# Mutating a minibinder against a metagenomic tail protein

The target is a tail protein from metagenomes, or possibly one domain of it.

Target sequence: MFYAWDIKLIKGLSEATRQKSVLKLEKGTITKFELVFPSGCCGLVFVHINQALHQVFPKNPGDQLTGNGSTIVSTDEYELKEPPLELEFYGWNTDEIYDHTITVRIQLVPAKEILHRVVGEVMRLTKLKRPT

Starting binder: SNKSPAEQAEIDRKMMEAMEEALEQMADKYGAKLSPNATPHSLFNPEQLAELQAIFMEIYKKRRAQ

Co-folded model of the target and the binder:
């Protein structure tokens, strides 16, 4: 499953006035995370991603992602197994002149897809044809 | 055992559903991570696979009796 959002971050804000966006997902495993900073951001736009009460991108608490005409990519696997099945985007734009739109892209393998495949493999290994 | 194709398909469906339930219980019990590359052997050791089969048989017997 491929998810994408465009999030407009309003000029002249700070961490104290950061914007929040809810990234609705599903039960499964995130296999790729992309965060796009358009050219012109110049390191003035800051982002972190939480699940519930803890920071997951970047993993180190208190730190932020930033960029300028660049895409940050993580291929670390992150499992979403318990509700709420969502991430929280936090961003702020310290540019005094321009708003900036940040793109978030998430690749997720649904839990049902993984489970269905493993069931098929177990059934083959155990030779469970039928009770006699 | 002489079963029709329709009867065999129903048995296979019930077995698959019982295994799905058993696998979910085992993954929850042992905190197993259903990663995209998970296999039976990456999730469970031989003793746990034997437990999985025992749980499957119990679930299957219950479902078959209904």
């Amino acid at each position: 499953m491929f998810y994408a959002w465009d999030i407009k971050l309003i000029k002249g804000l700070s961490e104290a006035t950061r914007q929040k966006s809810v990234l609705k997902l599903e039960k499964g495993t995130i296999t790729k995370f992309e965060l796009v900073f358009p050219s012109g951001c110049c390191g003035l736009v800051f982002v972190h991603i939480n699940q519930a009460l803890h920071q997951v991108f970047p993993k180190n608490p208190g730190d932020q992602l930033t960029g300028n005409g660049s895409t940050i990519v993580s291929t670390d696997e992150y499992e979403l197994k318990e509700p709420p099945l969502e991430l929280e985007f936090y961003g702020w734009n310290t540019d005094e002149i321009y708003d900036h739109t940040i793109t978030v892209r998430i690749q997720l393998v649904p839990a049902k897809e993984i489970l269905h495949r493993v069931v098929g493999e177990v059934m083959r290994l155990t030779k469970l044809k039928r009770p006699t | 055992s002489n079963k029709s194709p329709a009867e065999q398909a129903e048995i296979d469906r019930k077995m698959m559903e019982a295994m799905e339930e058993a696998l979910e219980q085992m993954a929850d019990k042992y905190g197993a991570k259903l990663s995209p590359n998970a296999t039976p052997h990456s999730l469970f050791n031989p003793e746990q696979l034997a437990e999985l089969q025992a749980i499957f048989m119990e679930i299957y017997k219950k479902r078959r009796a209904q």

All structures and outcomes here are computed predictions, and none has been confirmed by experiment.

## Proline 36 to glutamine, asparagine 45 to serine

Together, these binder mutations produce tighter predicted binding. In the binder's loop, Pro36 lies against target Thr29, Glu77, Val109 and Ile114. Gln36 instead rests on target Thr31 and hydrogen bonds to Glu77, keeping the backbone bond to Arg117. Nearby, binder Leu34 gains backbone bonds to target Thr29 and Glu79.

Position 45 makes no lasting contact either way. Better loop bonding may explain the gain, though credit belongs to the pair. This mutant becomes the template.

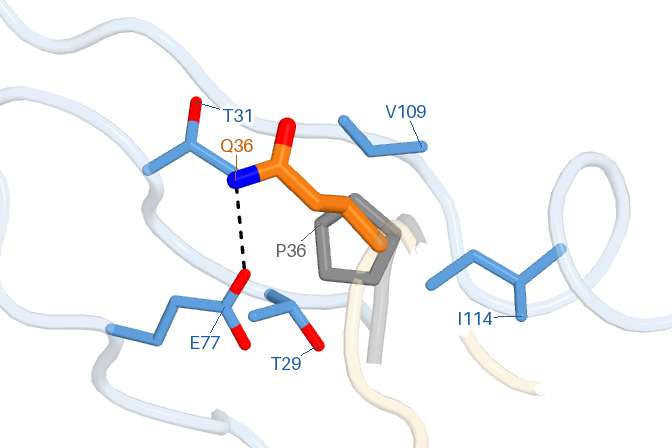
Proline 36 to glutamine, with the old side chain gray, the new one orange, and target Thr29, Thr31, Glu77, Val109 and Ile114 blue. These views use one predicted model apiece and draw its polar contacts as dashes; the text goes by what most predictions agree on, which may be fewer bonds.

## Alanine 27 to leucine

The leucine 27 mutant is predicted to bind better. Ala27, in the binder's first helix, has no regular target contact, while leucine just grazes target Lys81 and Leu115. The larger nonpolar group may fill space at the interface's edge, although such light contact is a thin explanation. Leu27 joins the template.

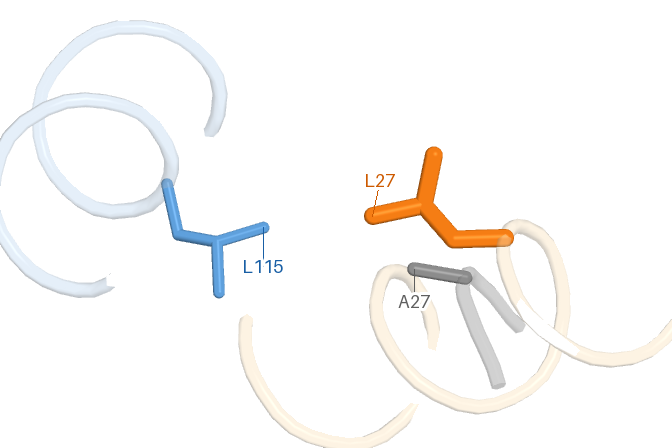
Alanine 27 to leucine, with target Leu115.

## Glutamine 36 to arginine

Predicted engagement falls sharply with arginine at 36. It forms a salt bridge with target Glu77 and reaches Val109, but neighboring binder Ser35 loses its hydrogen bond to Glu77. The long, charged side chain may compete with the loop's existing bonds, so a new salt bridge need not help. Gln36 stays.

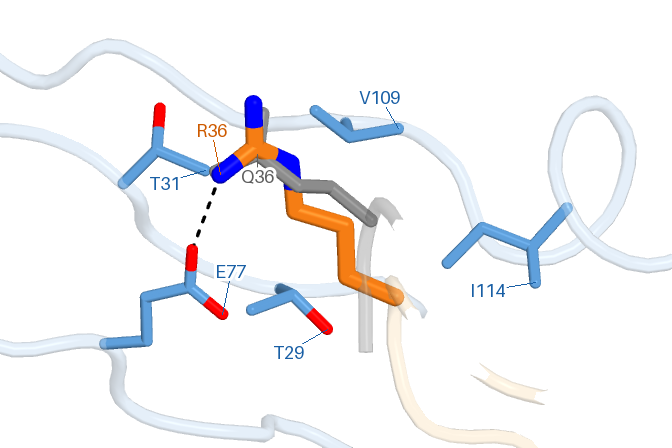
Glutamine 36 to arginine, with target Thr29, Thr31, Glu77, Val109 and Ile114.

## Glutamine 8 to glutamate

Glutamate at 8 leaves predicted binding essentially unaltered. Neither side chain holds a contact from this early position in the first helix, which probably explains why the added charge matters little. The template is unchanged.

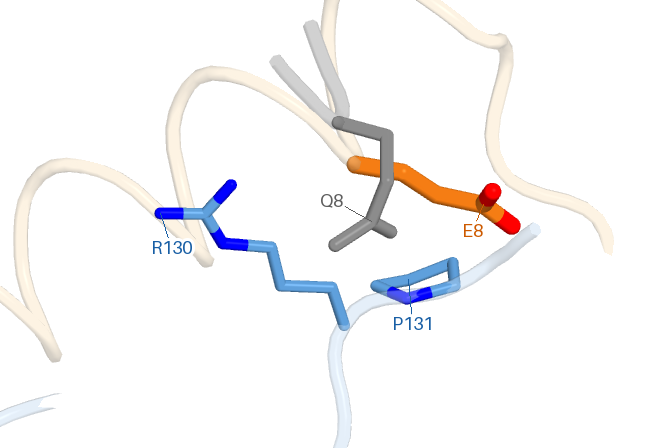
Glutamine 8 to glutamate, with target Arg130 and Pro131.

## Leucine 52 to methionine

The methionine 52 mutant is expected to bind about as well as the template. Both side chains press on target Val122 from the binder's second helix, suggesting that either nonpolar shape can cover it. Leu52 stays.

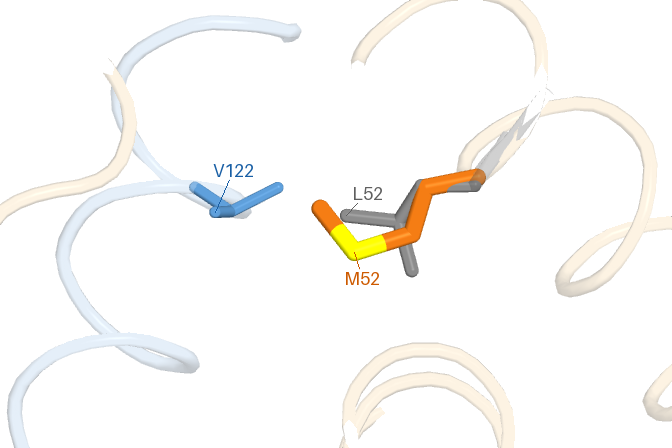
Leucine 52 to methionine, with target Val122.

## Glutamate 24 to glutamine, alanine 38 to leucine

This pair greatly reduces predicted engagement. In the template, Glu24 in the first helix touches target Leu115, and the backbone of loop residue Ala38 bonds to target Arg117. The mutant cannot be placed reliably on the target, so its contacts are unknown. Crowding at 38 or lost charge at 24 could be responsible. Neither mutation is kept.

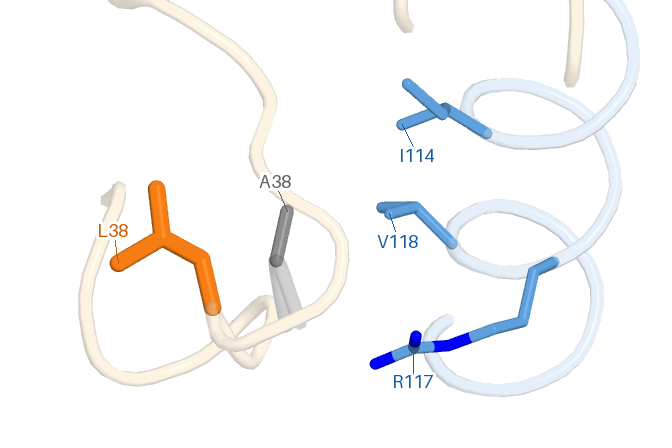
Alanine 38 to leucine, with target Ile114, Arg117 and Val118.

## Glutamate 21 to lysine

What lysine at 21 produces is tighter predicted binding. Neither residue makes sustained target contact, but the first helix's contacts shift elsewhere. Binder Asp12 and Met16 gain target Pro131, and Met16 replaces Met15 against target Met123. The charge reversal may act indirectly, though the contacts do not show how. Lys21 enters the template.

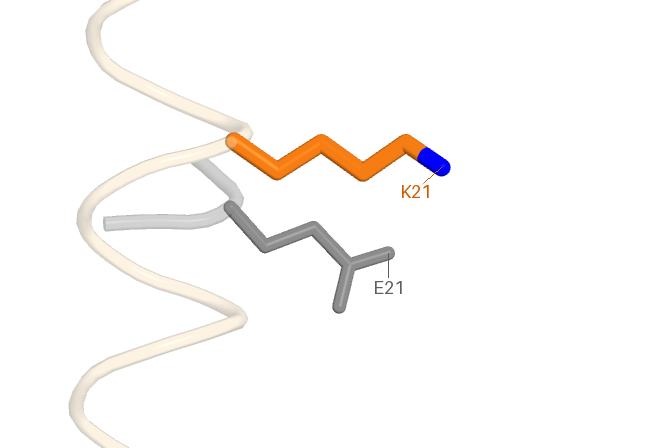
Glutamate 21 to lysine, with no target residue close enough to draw.

## Leucine 34 to tyrosine, leucine 49 to tyrosine

The double tyrosine mutant is predicted to bind worse. Loop residue Leu34 nestles against target Ala111, Ile114 and Leu115. Tyrosine keeps the backbone bonds but trades Ile114 for side-chain contact with Glu79. In the second helix, Leu49 brushes target Val122 and Leu125, whereas Tyr49 rests only on Val122. Either ring may fit these aliphatic surfaces poorly, and both leucines stay.

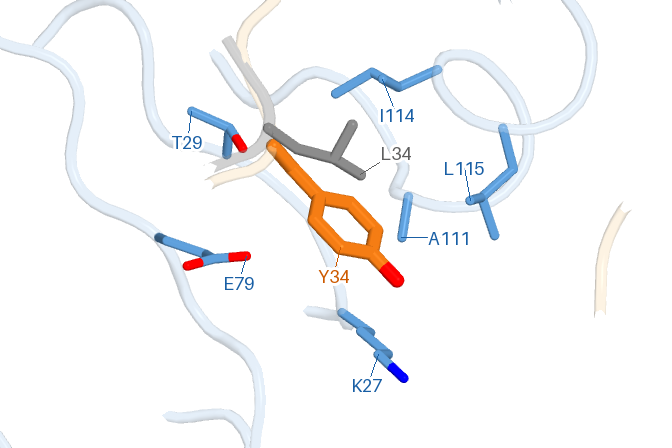
Leucine 34 to tyrosine, with target Lys27, Thr29, Glu79, Ala111, Ile114 and Leu115.

## Proline 40 to serine

Serine at 40 reduces predicted engagement. The loop's proline ring lies across target Glu121, Val122 and Leu125, and serine replaces all that packing with a backbone hydrogen bond to Glu121. The bond apparently cannot repay the lost nonpolar contact and perhaps the lost rigidity. Pro40 stays.

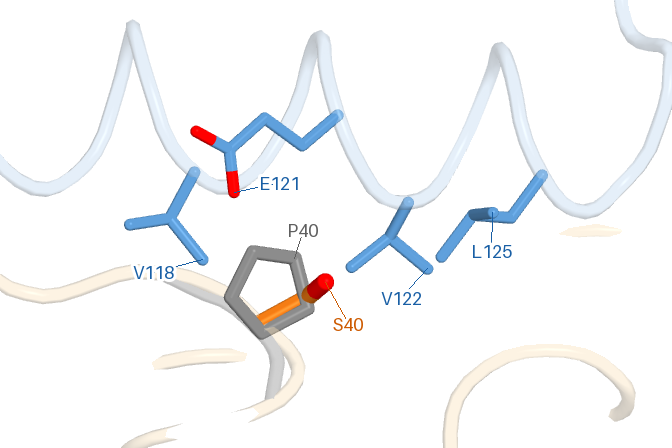
Proline 40 to serine, with target Val118, Glu121, Val122 and Leu125.

## Phenylalanine 56 to methionine

Methionine at 56 yields roughly unaltered predicted binding. From the second helix it covers target Val119, Val122 and Met123, as phenylalanine does, so an aromatic ring seems unnecessary. The template keeps Phe56.

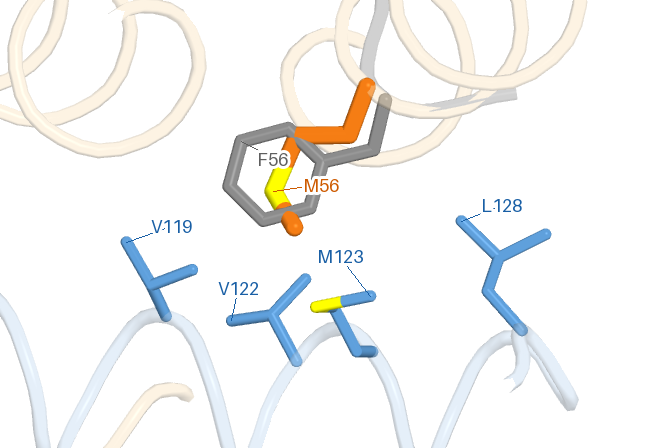
Phenylalanine 56 to methionine, with target Val119, Val122, Met123 and Leu128.

## Alanine 38 to asparagine

The asparagine 38 mutant is expected to bind worse. Its backbone still bonds to target Arg117, so no lost contact explains the drop. A larger side chain may sit awkwardly here, which would also fit the earlier pair containing leucine 38. Ala38 stays.

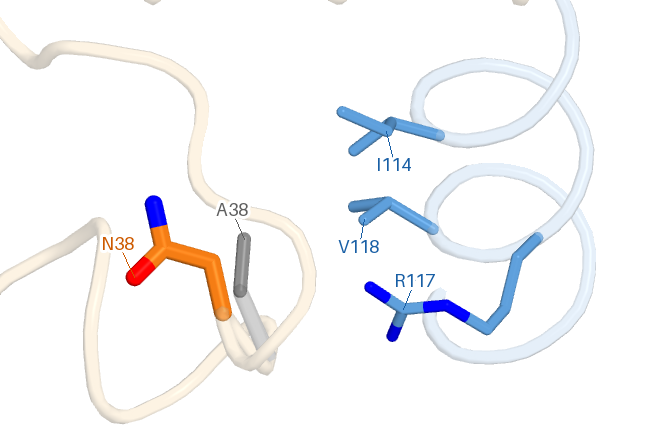
Alanine 38 to asparagine, with target Ile114, Arg117 and Val118.

## Leucine 34 to methionine, glutamine 36 to proline

Predicted engagement declines with this pair. Met34 keeps its backbone bonds but loses target Ala111. Pro36 recovers packing on target Thr29, Val109 and Ile114, yet gives up the hydrogen bond to Glu77. Either loss could matter, and neither mutation is kept.

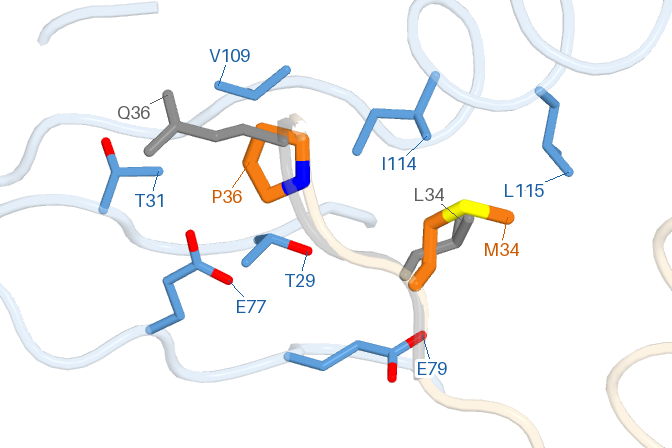
Leucine 34 to methionine and glutamine 36 to proline, with target Thr29, Thr31, Glu77, Glu79, Val109, Ile114 and Leu115.

## Lysine 21 to glutamate, glutamine 36 to proline

These reversions produce much weaker predicted binding. Glu21 makes no direct contact, but binder Asp12 and Met16 lose the packing that arrived with lysine. Pro36 again touches more of the target than glutamine does, without bonding to Glu77. Both mutations may contribute, and the broader packing does not compensate. The template stands.

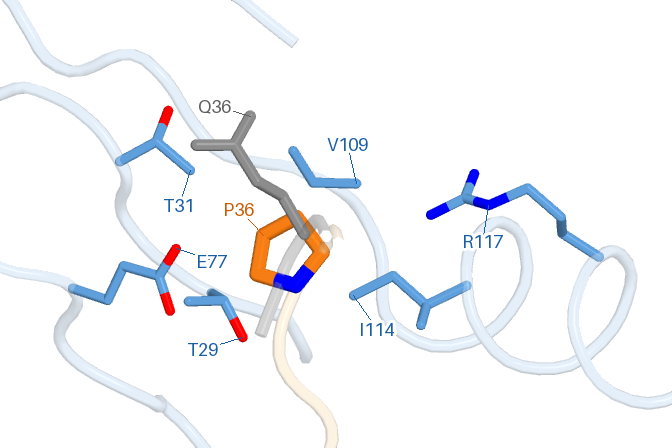
Glutamine 36 to proline, with target Thr29, Thr31, Glu77, Val109, Ile114 and Arg117.

## Glutamate 20 to lysine

The lysine 20 mutant is predicted to bind about as well. Glu20, in the first helix, forms a salt bridge with target Lys112 and leans on Leu115. Lysine keeps only the Leu115 contact, suggesting that the bridge contributes little. Glu20 stays.

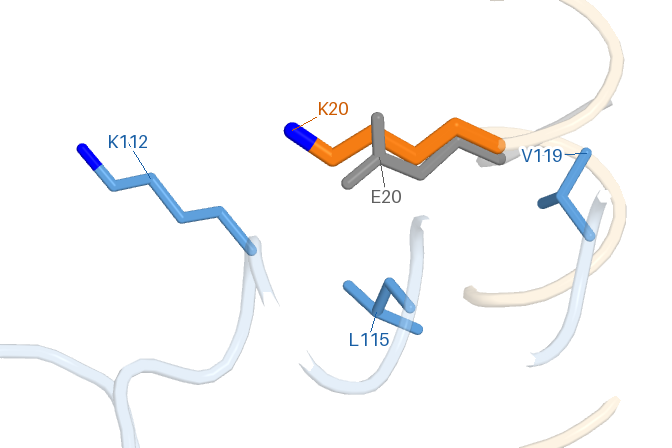
Glutamate 20 to lysine, with target Lys112, Leu115 and Val119.

## Methionine 16 to leucine

With leucine at 16, predicted engagement is comparable to the template's. Both residues reach target Met123 and Pro131 from the first helix, so a similarly sized nonpolar group appears sufficient. Met16 stays.

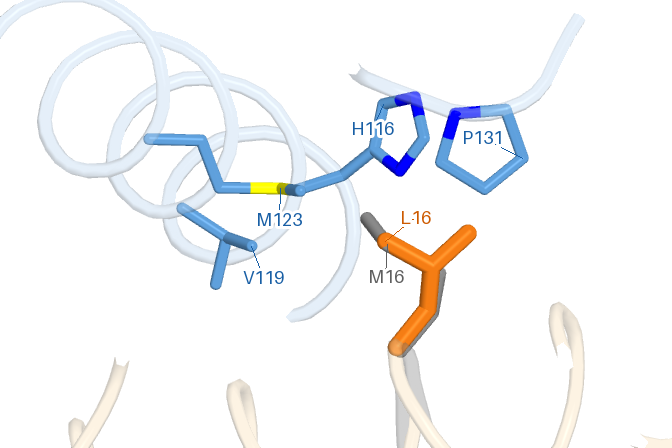
Methionine 16 to leucine, with target His116, Val119, Met123 and Pro131.

## Leucine 52 to phenylalanine, phenylalanine 56 to valine

This pair leaves predicted binding about where it was. Phe52 still meets target Val122, while the smaller Val56 keeps Val122 but loses Val119 and Met123. Added bulk at 52, or binder Met16's new contact with target Val119, may offset the loss. The template is unchanged.

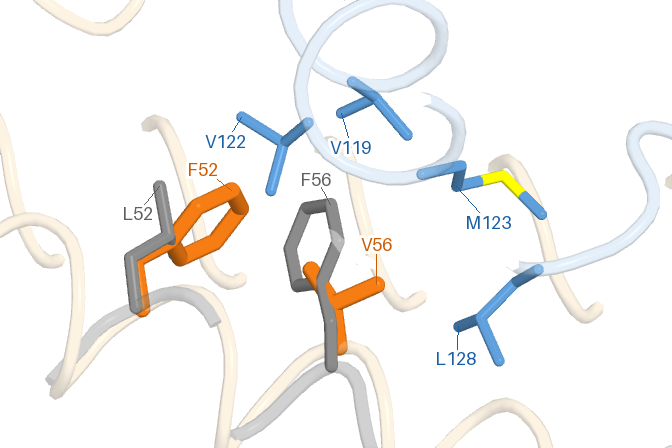
Leucine 52 to phenylalanine and phenylalanine 56 to valine, with target Val119, Val122, Met123 and Leu128.

## Glutamate 20 to glutamine, phenylalanine 56 to tryptophan

This double mutant is expected to bind worse. Gln20 leaves target Lys112 and Leu115 for Val119. Trp56 keeps phenylalanine's partners, but binder Met19 and Leu23 lose target Val119. Since lysine 20 drops the salt bridge harmlessly, crowding by tryptophan is plausible, though neither mutation is tested alone. Neither is kept.

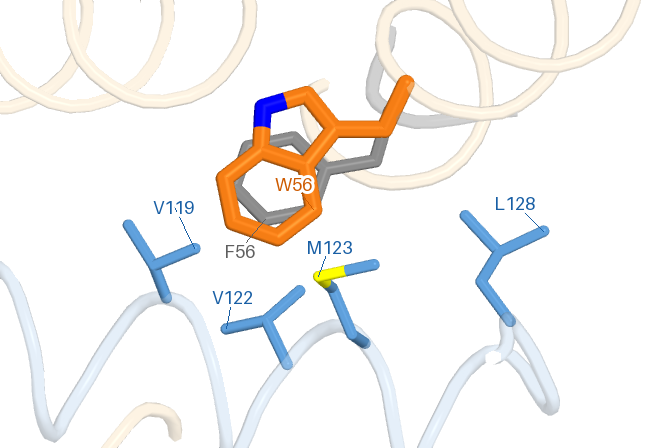
Phenylalanine 56 to tryptophan, with target Val119, Val122, Met123 and Leu128.

## The final design

The best design carries glutamate 21 to lysine, alanine 27 to leucine, proline 36 to glutamine and asparagine 45 to serine. It is predicted to bind far better than the starting design, with a confidently modelled interface.

Final binder: SNKSPAEQAEIDRKMMEAMEKALEQMLDKYGAKLSQNATPHSLFSPEQLAELQAIFMEIYKKRRAQ

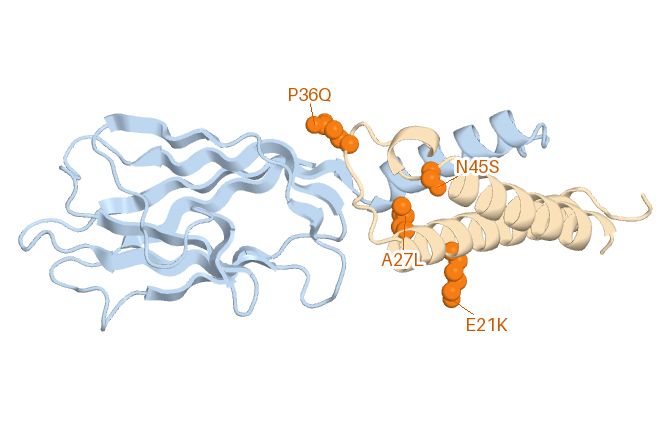
The final complex, with the target pale blue, the binder pale orange, and side chains that differ from the start as orange spheres.

## What this target wants

The predictions favor nonpolar cover over target Leu115, Val118, Val119, Val122 and Met123, supplied by binder Met16, Met19, Leu23, Leu43, Leu52 and Phe56. Positions 16, 52 and 56 tolerate some nonpolar alternatives. Leucine is favored over alanine at 27, and lysine over glutamate at 21 despite its lack of direct contact.

The binder's loop looks more demanding. Its backbone bonds to target Thr29, Glu79 and Arg117, and the favored side chains are leucine at 34, a neutral glutamine at 36 bonding to target Glu77, a small alanine at 38 and a well-packed proline at 40.

The predictions argue against arginine or proline at 36, larger residues at 38 and serine at 40. Tyrosines at 34 and 49 and tryptophan at 56 also warrant caution, though that evidence comes only from paired mutations.